User: How does this antibody Fv sit on its target, a DUF2508 family protein from Syntrophomonadaceae?

Target: MRIQKRIPRPAKNAMRARLEQVLQQYQQIDRLISQFQQETEPDEYRHFWEEVQRRNSELIQHISRYMVIACNR

Starting design: VH: QVQLVQSGAEVKKPGSSVKVSCKASGGTLTLYVVSWVRQAPGQGLEWMGGILVLISMTNYAQKFQGRVTITADESTSTAYMELSSLRSEDTAVYYCARGSLVGNIHALDVWGKGTTVTVSS VL: QSVLTQPPSVSAAPGQKVTISCSGSSSNIDDYDVSWYQQLPGTAPKLLIYDDDERASGIPDRFSGSKSGTSATLGITGLQTGDEADYYCGTGDESIDLPVVFGGGTKLTVL

This is the structural model for those sequences.
């Protein structure tokens, strides 16, 4: 059995605040990509924006799960 | 000032399902975990499950696994809880409550007023 | 069966103080911040204390919280008849993601 050290509340709060700032930026990027998809006429370019959005969504999910798991113990 | 507005009381027969809604008024649920907590008459609070709305991440208490489904619609700031195969023991007040992803998700800072579900034959 | 253990009831006279205990384990109270909720008769629960000892907005300073190891305590001083309610502790638990585990509740009677 491994004993895990608890992270002090001030450190958890600081990390949570940093992750929130980063998460907000990725959400803004998500909105921008959605706008560009609607404005982009050639299918080839629109497919590129779809790919970027998928990758950005994966980052949003990763950060959110990390906040739940790591910043509440 | 955010309020969680729940759907109205329901009377159900054993074996049926109920779906309760929880809509945020004056704010969004995007950066929140919405929990569903029930309270049978004269009993304590019982956590059923929750959903992190931003990514639709759910977990359920073992007791309700297989009978409860929790969903959310981010665009309407509404969470839902559906409980199937109802029994008389499911007669209770069902609350929704939220915890902040960017704060302590286990601290339920806003509660709905509750939805009474009565299961009788 | 409650994961967290609270006394079923406590009582004291107006103006006095009471404490309400909440006993858990290394999987919950020891590792997660504790919250306390007040449920007045016929109403939804209301957050009183979060992060072990921080008062929620609008909660008077006669309500306090503390934690030591696997046990948490809600303190109420200057008891008023309006404090008659059920009180619940709640916290996280390492068993699954997102859970809120509650104590069984404590009925406070002001005599």
């Amino acid at each position: 059995m491994r004993i895990q050290k608890r992270i002090p509340r001030p450190a958890k709060n600081a990390m949570r605040a940093r992750l929130e700032q980063v998460l907000q930026q990725y959400q803004q990027i998500d909105r921008l990509i959605s706008q560009f998809q609607q404005e982009t006429e050639p299918d080839e370019y629109r497919h590129f924006w779809e790919e970027v959005q998928r990758r950005n969504s994966e980052l949003i999910q990763h950060i959110s799960r990390y906040m739940v798991i790591a910043c509440n113990r | 000032q955010v309020q969680l507005v729940q759907s109205g009381a329901e009377v159900k027969k054993p074996g049926s399902s109920v779906k309760v809604s929880c809509k945020a008024s004056g704010g969004t649920l995007t950066l929140y975990v919405v929990s569903w907590v029930r309270q049978a008459p004269g009993q304590g609070l019982e956590w059923m499950g929750g959903i992190l709305v931003l990514i639709s991440m759910t977990n359920y208490a073992q007791k309700f696994q297989g009978r409860v489904t929790i969903t959310a619609d981010e665009s309407t700031s509404t969470a839902y809880m559906e409980l199937s195969s109802l029994r008389s023991e499911d007669t209770a007040v069902y609350y929704c409550a939220r915890g902040s992803l960017v704060g302590n998700i286990h601290a339920l800072d806003v509660w709905g007023k509750g939805t009474t579900v009565t299961v009788s034959s | 069966q409650s994961v967290l253990t609270q006394p079923p009831s406590v009582s004291a006279a107006p103006g006095q103080k009471v404490t309400i205990s909440c006993s858990g384990s290394s999987s919950n109270i020891d590792d997660y911040d504790v919250s306390w909720y007040q449920q007045l008769p016929g109403t939804a629960p209301k957050l009183l204390i979060y992060d072990d000892d921080e008062r929620a907005s609008g909660i008077p300073d006669r309500f306090s919280g503390s934690k030591s190891g696997t046990s948490a305590t809600l303190g109420i001083t200057g008891l008023q008849t309006g404090d008659e309610a059920d009180y619940y502790c709640g916290t996280g638990d390492e068993s699954i993601d997102l859970p809120v585990v509650f104590g069984g509740g404590t009925k406070l009677t002001v005599l």

Reply: All structures and binding effects here come from computation, not measurement. Numbering runs sequentially along each chain.

The heavy chain lies against the target's helices, with Leu54 on target Leu23 and Ile60, Leu101 on target Met67, and Ile105 on target Val68 and Asn72. Light-chain aspartates pair with target Arg6 and Arg9, while light-chain Tyr32 rests on target Asn72 and Arg73.

User: What does light-chain Pro99Gln do? This CDR-L3 proline has no steady target contact.

Reply: The predicted effect is positive, so this mutant becomes the parent sequence. Glutamine makes no steady contact either, leaving the gain unexplained.

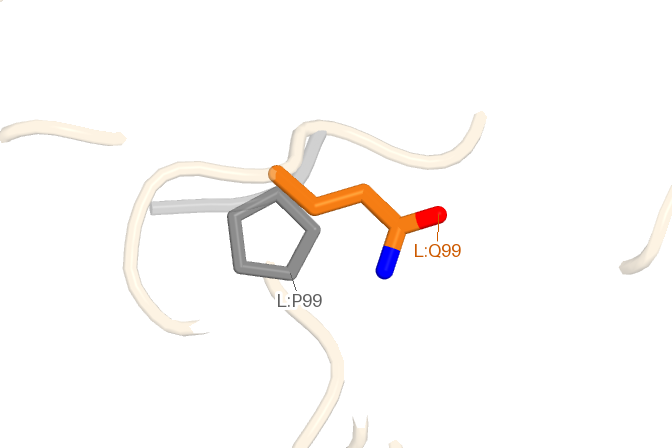
Light-chain Pro99Gln, with old side chains gray, new ones orange and target residues blue, though none is near enough here. In every panel, a dashed line is a polar contact in that particular model; only those that persist from model to model count as bonds in the text.

User: What about heavy-chain Leu101Thr with light-chain Asp97Ser and Leu98Phe? The leucines touch target Met67 and Val68, respectively; Asp97 grazes target Val68 and Ile69.

Reply: This mutant is predicted to be deleterious. Ser97 and Phe98 keep similar contacts, but Thr101 only brushes target Met67, and light-chain Asp33 loses a salt bridge to target Lys12. Reduced hydrophobic packing may contribute.

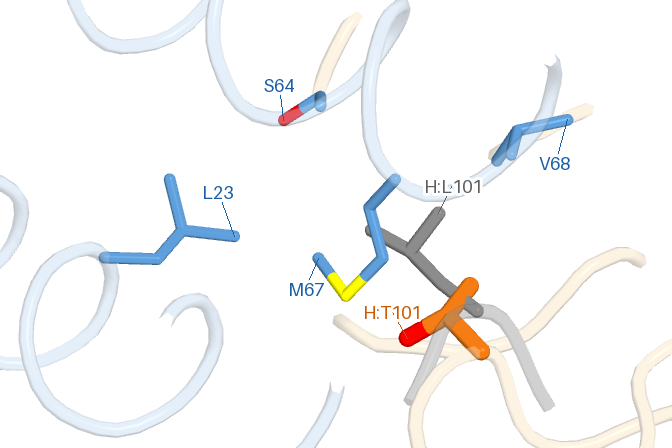
Heavy-chain Leu101Thr beside target Leu23, Ser64, Met67 and Val68.

User: And light-chain Asp31Ala? In CDR-L1, Asp31 forms salt bridges with target Arg2 and Arg73, plus a backbone hydrogen bond to target Arg6.

Reply: It is predicted to be neutral, so the parent sequence stays. Alanine merely grazes target Arg73, suggesting those interactions add little overall.

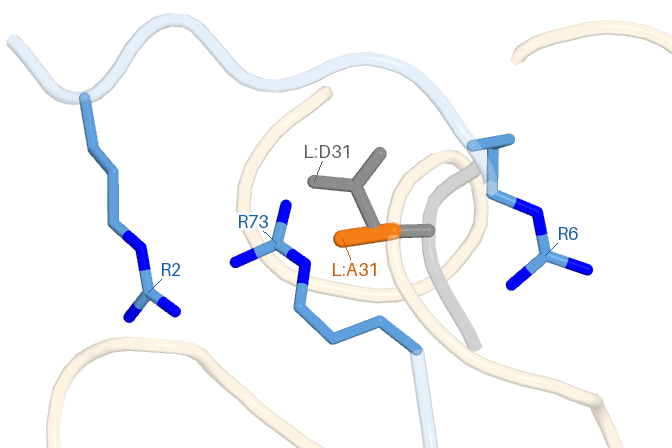
Light-chain Asp31Ala beside target Arg2, Arg6 and Arg73.

User: Suppose light-chain Asp31Ala joins heavy-chain Ile55Leu and Asn104Thr? Ile55 sits against target Ile60, Gln61, Ser64 and Arg65; Asn104 skims target Arg16 and Asn72.

Reply: That is computed to be strongly unfavorable. Leu55 loses target Ile60 and Arg65, while Thr104 remains peripheral. Since Asp31Ala alone is neutral, suspicion falls on the heavy-chain swaps, perhaps on leucine's different branching.

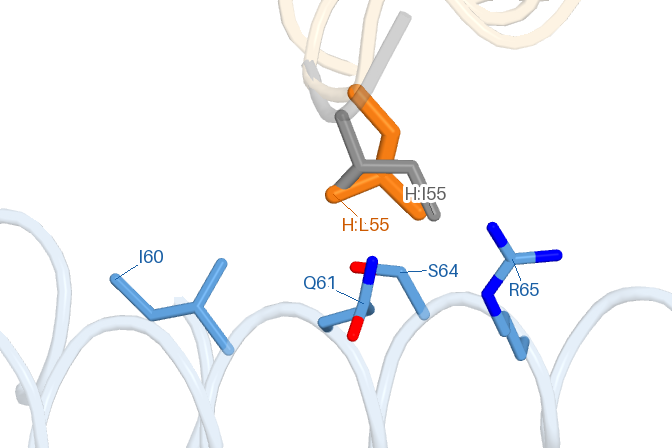
Heavy-chain Ile55Leu beside target Ile60, Gln61, Ser64 and Arg65.

User: How about heavy-chain Asn104Glu with light-chain Asp31Pro and Asp33Asn? Asp33 pairs with target Arg6, Arg9 and Lys12.

Reply: The predicted effect is negative. Glu104 gains a salt bridge to target Arg16, but Pro31 makes only faint contact, and Asn33 offers just hydrogen bonds to target Arg6 and Lys12. Removing charge from this basic patch plausibly outweighs the gain.

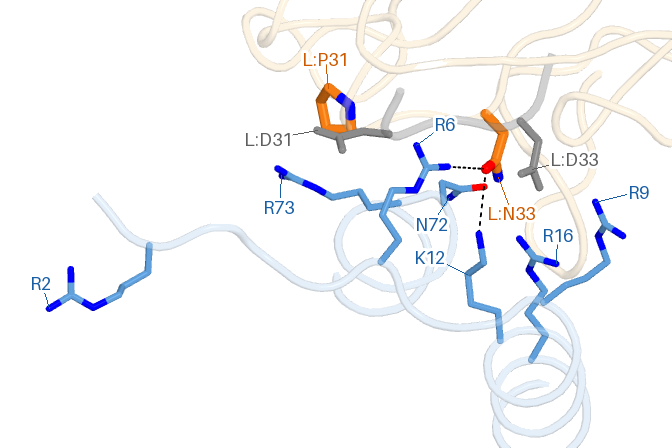
Light-chain Asp33Asn and Asp31Pro near target Arg6, Arg9, Lys12 and Arg73.

User: What of light-chain Asp30Asn? In the parent sequence, Asp30 only grazes target Arg6.

Reply: The swap is predicted to be neutral. Asparagine's contact is equally faint, so the charge seems dispensable.

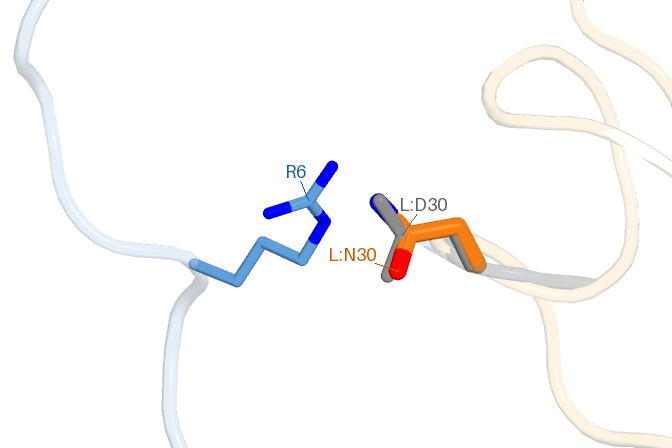
Light-chain Asp30Asn beside target Arg6.

User: And heavy-chain Leu54Phe with light-chain Asp30Thr and Asp97Ser? Leu54, in CDR-H2, nestles against target Leu23, Gln27 and Ile60.

Reply: Together they are computed to be unfavorable. Phe54 keeps those partners, Thr30 makes a backbone hydrogen bond to target Arg6, and Ser97 stays marginal. The ring may fit poorly, but the contacts show no clear cause.

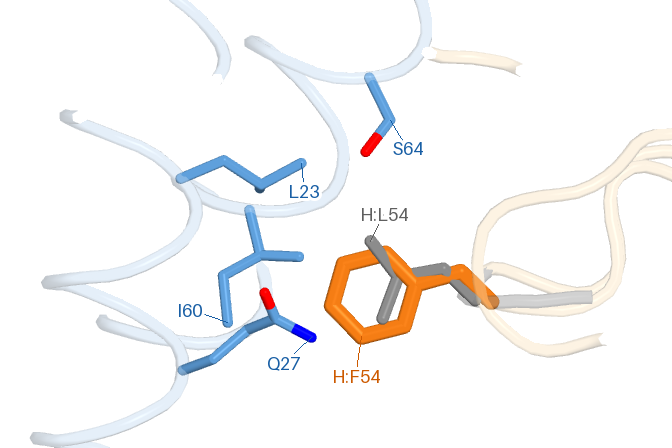
Heavy-chain Leu54Phe beside target Leu23, Gln27, Ile60 and Ser64.

User: What happens with light-chain Asp52Lys? This CDR-L2 aspartate forms a salt bridge with target Arg9.

Reply: It is predicted to be deleterious. Lysine places a positive charge against that arginine, probably replacing attraction with repulsion, although light-chain Asp53 picks up a bridge to it.

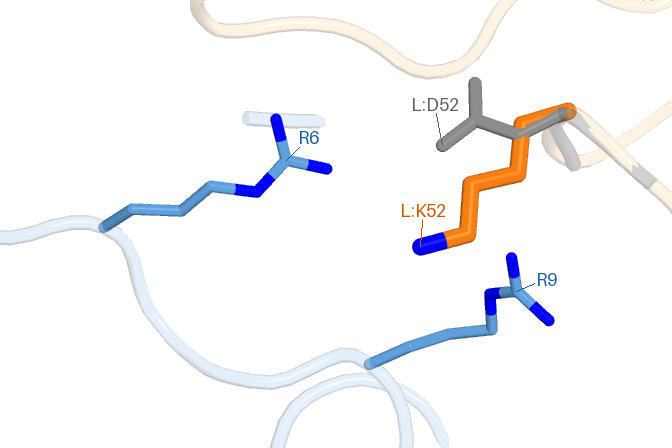
Light-chain Asp52Lys beside target Arg6 and Arg9.

User: What about light-chain Asp52Asn and Asp30Gln with heavy-chain Val102Ile? Val102, in CDR-H3, touches target Glu20 and Met67.

Reply: Here the predicted effect is negative. Ile102 loses target Met67, Gln30 stays marginal, and Asn52 hardly reaches target Arg9. This fits a preference for acid at light-chain 52, though the larger Ile102 could also matter.

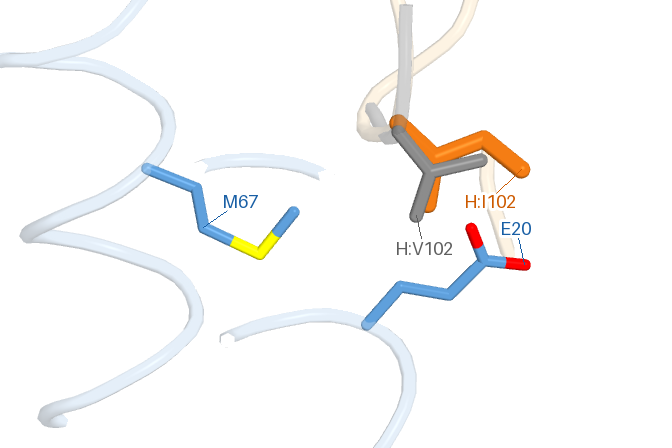
Heavy-chain Val102Ile beside target Glu20 and Met67.

User: How do light-chain Tyr32Gln, Asp51Gln and Asp97Trp fare? Tyr32 lies on target Asn72 and Arg73; Asp51 rests against target Arg9 with a backbone hydrogen bond.

Reply: They are computed to be strongly unfavorable. The mutant cannot be placed reliably on the target, so its contacts are unknown and no single swap can be blamed.

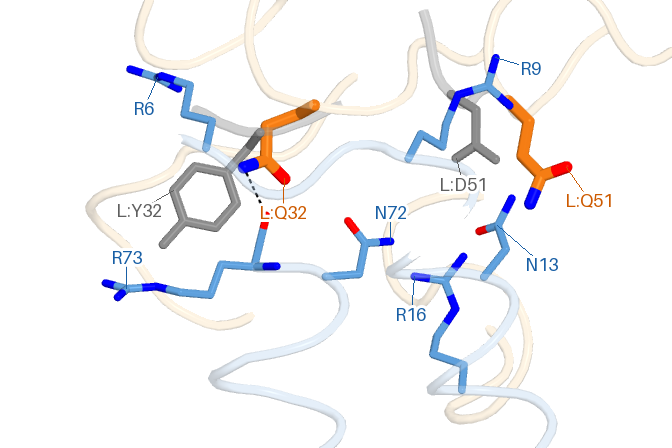
Light-chain Tyr32Gln and Asp51Gln near target Arg9, Arg16, Asn72 and Arg73.

User: And heavy-chain Leu31Phe? This CDR-H1 leucine just brushes target Leu23 and Gln27.

Reply: The predicted effect is neutral, and the swap is not kept. Phenylalanine settles against both, plus target Gln24, so extra contact need not improve predicted binding.

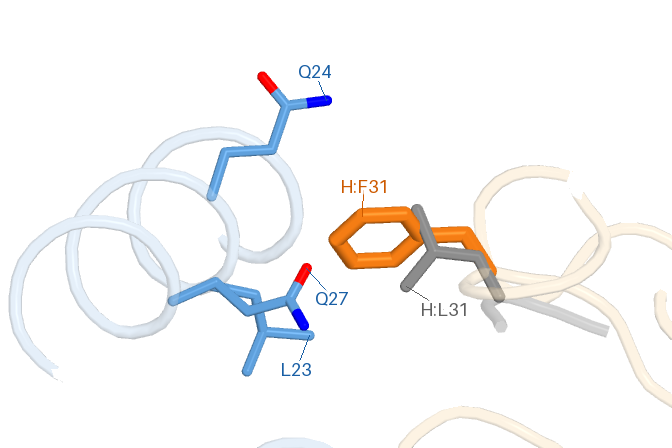
Heavy-chain Leu31Phe beside target Leu23, Gln24 and Gln27.

User: What about light-chain Asp30Lys, reversing the charge near target Arg6?

Reply: It is predicted to be neutral. Lysine also scarcely meets that arginine, probably staying too distant for repulsion to matter.

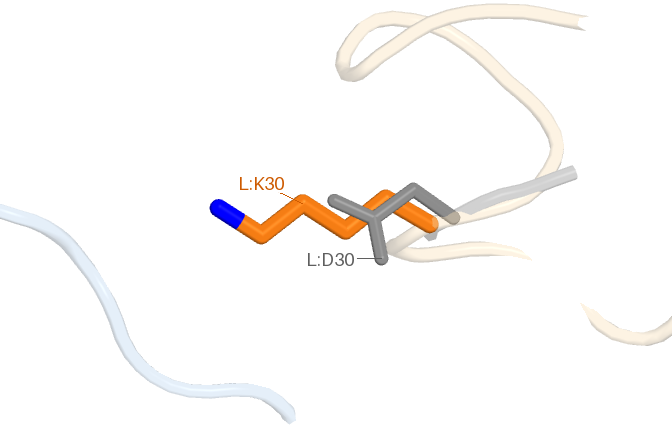
Light-chain Asp30Lys, with no target residue near enough to draw.

User: Suppose heavy-chain Gly103Ala accompanies light-chain Tyr32Ile and Asp51Lys? Gly103's backbone hydrogen-bonds to target Arg16.

Reply: The predicted effect is strongly negative. Ala103 keeps that bond, but Ile32 loses target Asn72, Lys51 sits near positive target Arg16, and light-chain Asp33 loses target Lys12. Repulsion and the missing ring are both plausible causes.

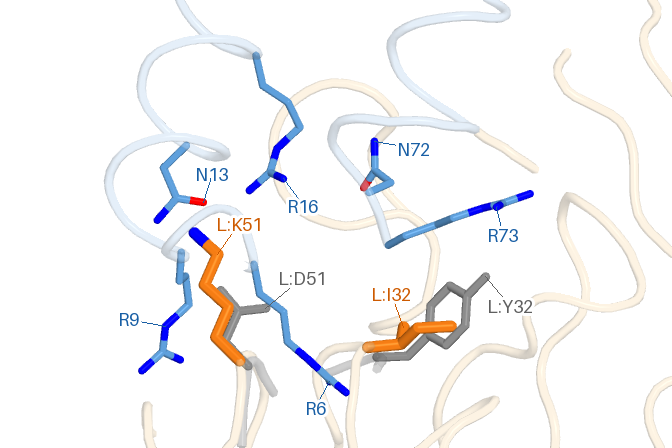
Light-chain Asp51Lys and Tyr32Ile near target Arg9, Arg16, Asn72 and Arg73.

User: What of heavy-chain Leu31Val and Leu101Tyr with light-chain Asp51Glu? The old residues meet target Leu23 and Gln27 faintly, Met67, and Arg9, respectively.

Reply: This mutant is computed to be unfavorable. Tyr101 adds target Leu23 and Glu51 bridges to target Arg9, but Val31 loses contact. Heavy-chain His106 also leaves target Asn72, and light-chain Asp33 leaves target Lys12, so the longer side chains may unsettle their neighbors.

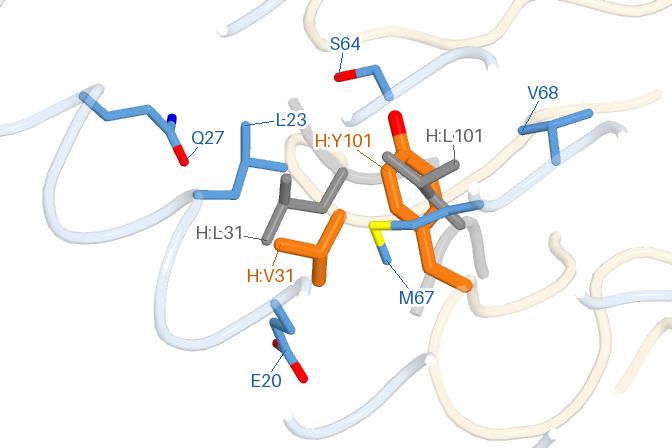
Heavy-chain Leu101Tyr and Leu31Val near target Glu20, Leu23, Gln27 and Met67.

User: And heavy-chain Leu54Ile with light-chain Asp31Ile and Asp97Pro? Leu54 touches target Leu23, Gln27 and Ile60, Asp31 pairs with target arginines, and Asp97 skims target Val68 and Ile69.

Reply: The combination is predicted to be beneficial and becomes the parent sequence. Ile54 keeps the same partners, Ile31 lies against target Lys5 and Arg73, and Pro97 settles onto target Ile69. Heavy-chain Met57 also reaches target Val68. Added nonpolar packing may explain it, though no swap is isolated.

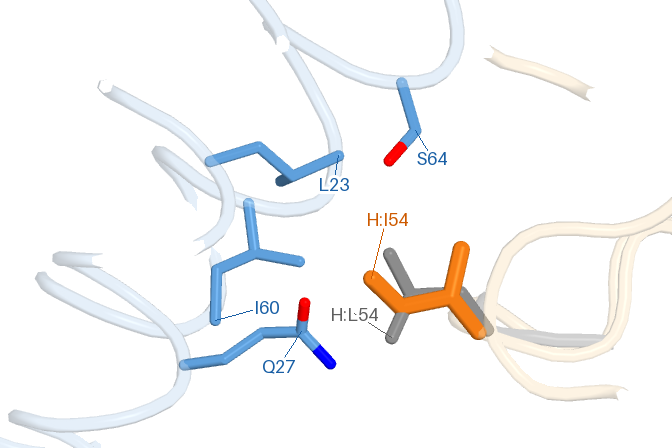
Heavy-chain Leu54Ile beside target Leu23, Gln27, Ile60 and Ser64.

User: What about heavy-chain Ile55Asp and Asn104Trp with light-chain Ile31Ala? Ile55 still spans target Ile60 to Arg65, Asn104 grazes target Arg16, and Ile31 touches target Lys5 and Arg73.

Reply: These are predicted to be strongly deleterious. Asp55 bridges to target Arg65 but gives up target Ile60 and Ser64. Trp104 leans on target Arg16, Ala31 makes little contact, and light-chain Asp33 loses target Arg9 and Lys12. The new bridge apparently cannot offset these losses.

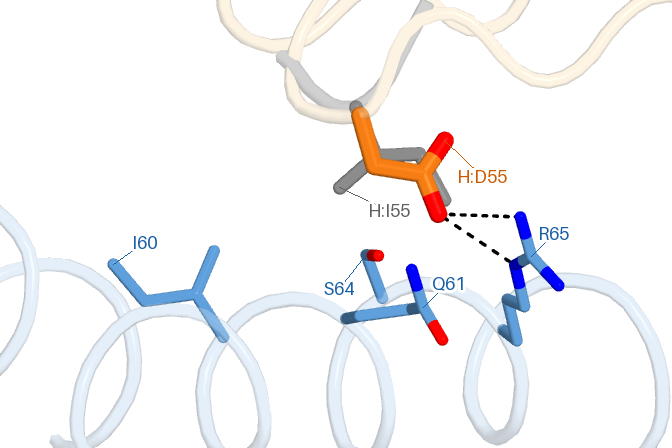
Heavy-chain Ile55Asp beside target Ile60, Gln61, Ser64 and Arg65.

User: How about heavy-chain Thr58Pro and Val102Ala with light-chain Ile96Leu? Only Val102 has steady contacts, with target Glu20 and Met67.

Reply: This is computed to be favorable, making it the parent sequence. Ala102 keeps target Glu20 and gains a backbone hydrogen bond to target Arg16, while heavy-chain Leu31 meets target Glu20 and Gln24. A smaller side chain may allow closer seating, although Pro58 and Leu96, still without steady contacts, could act indirectly.

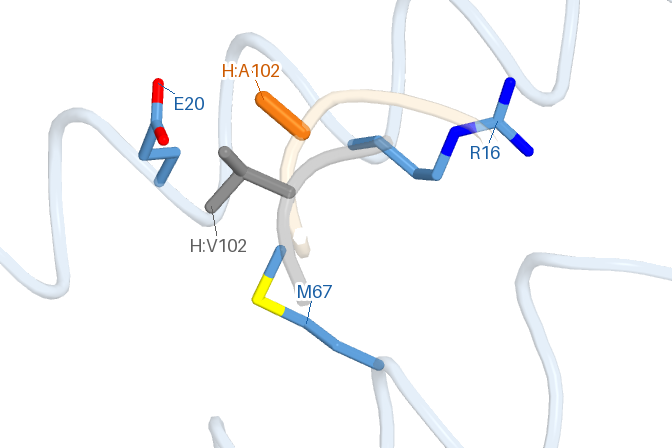
Heavy-chain Val102Ala beside target Arg16, Glu20 and Met67.

User: And heavy-chain Ile54Leu with light-chain Asp53Arg and Leu98Ile? Ile54 touches target Leu23, Gln27 and Ile60, Asp53 grazes target Arg9, and Leu98 touches target Val68.

Reply: The predicted effect is negative. Leu54 and Ile98 keep their partners, while Arg53 has none. Heavy-chain Leu52, Ile55 and Ala102 lose contacts with target Val68, Arg65 and Arg16, respectively, suggesting a subtle shift in fit.

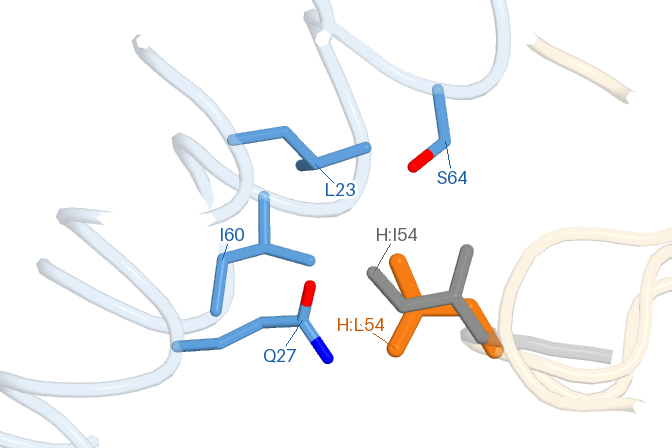
Heavy-chain Ile54Leu beside target Leu23, Gln27, Ile60 and Ser64.

User: Which design comes out best?

Reply: The one carrying heavy-chain Leu54Ile, Thr58Pro and Val102Ala with light-chain Asp31Ile, Ile96Leu, Asp97Pro and Pro99Gln. Its predicted binding is far better than the starting design's, with moderate confidence in the modelled interface.

Final design: VH: QVQLVQSGAEVKKPGSSVKVSCKASGGTLTLYVVSWVRQAPGQGLEWMGGILVIISMPNYAQKFQGRVTITADESTSTAYMELSSLRSEDTAVYYCARGSLAGNIHALDVWGKGTTVTVSS VL: QSVLTQPPSVSAAPGQKVTISCSGSSSNIDIYDVSWYQQLPGTAPKLLIYDDDERASGIPDRFSGSKSGTSATLGITGLQTGDEADYYCGTGDESLPLQVVFGGGTKLTVL

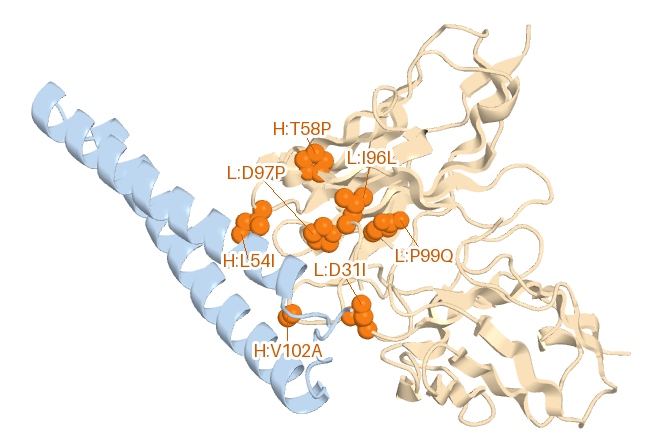
The final complex, target pale blue and binder pale orange, with side chains that differ from the start as orange spheres.

User: What does this target want from a binder?

Reply: The predictions favor aliphatic side chains along its helices: heavy-chain Ile54 and Ile55 around target Ile60, heavy-chain Leu101 on target Met67, and heavy-chain Ile105 with light-chain Pro97 and Leu98 around target Val68. Small residues at heavy-chain 102 and 103 appear to suit backbone bonding to target Arg16.

They also favor light-chain Asp33, Asp51 and Asp52 around target Arg9 and Lys12, and light-chain Tyr32 on target Asn72 and Arg73. Light-chain 30 and 31 need no charge.

Avoid positive charge at light-chain 52, and probably 51. Be wary of changing heavy-chain 55 and 104 together, or trading packing for a salt bridge. Most of these preferences rest on combined swaps, so individual contributions remain uncertain.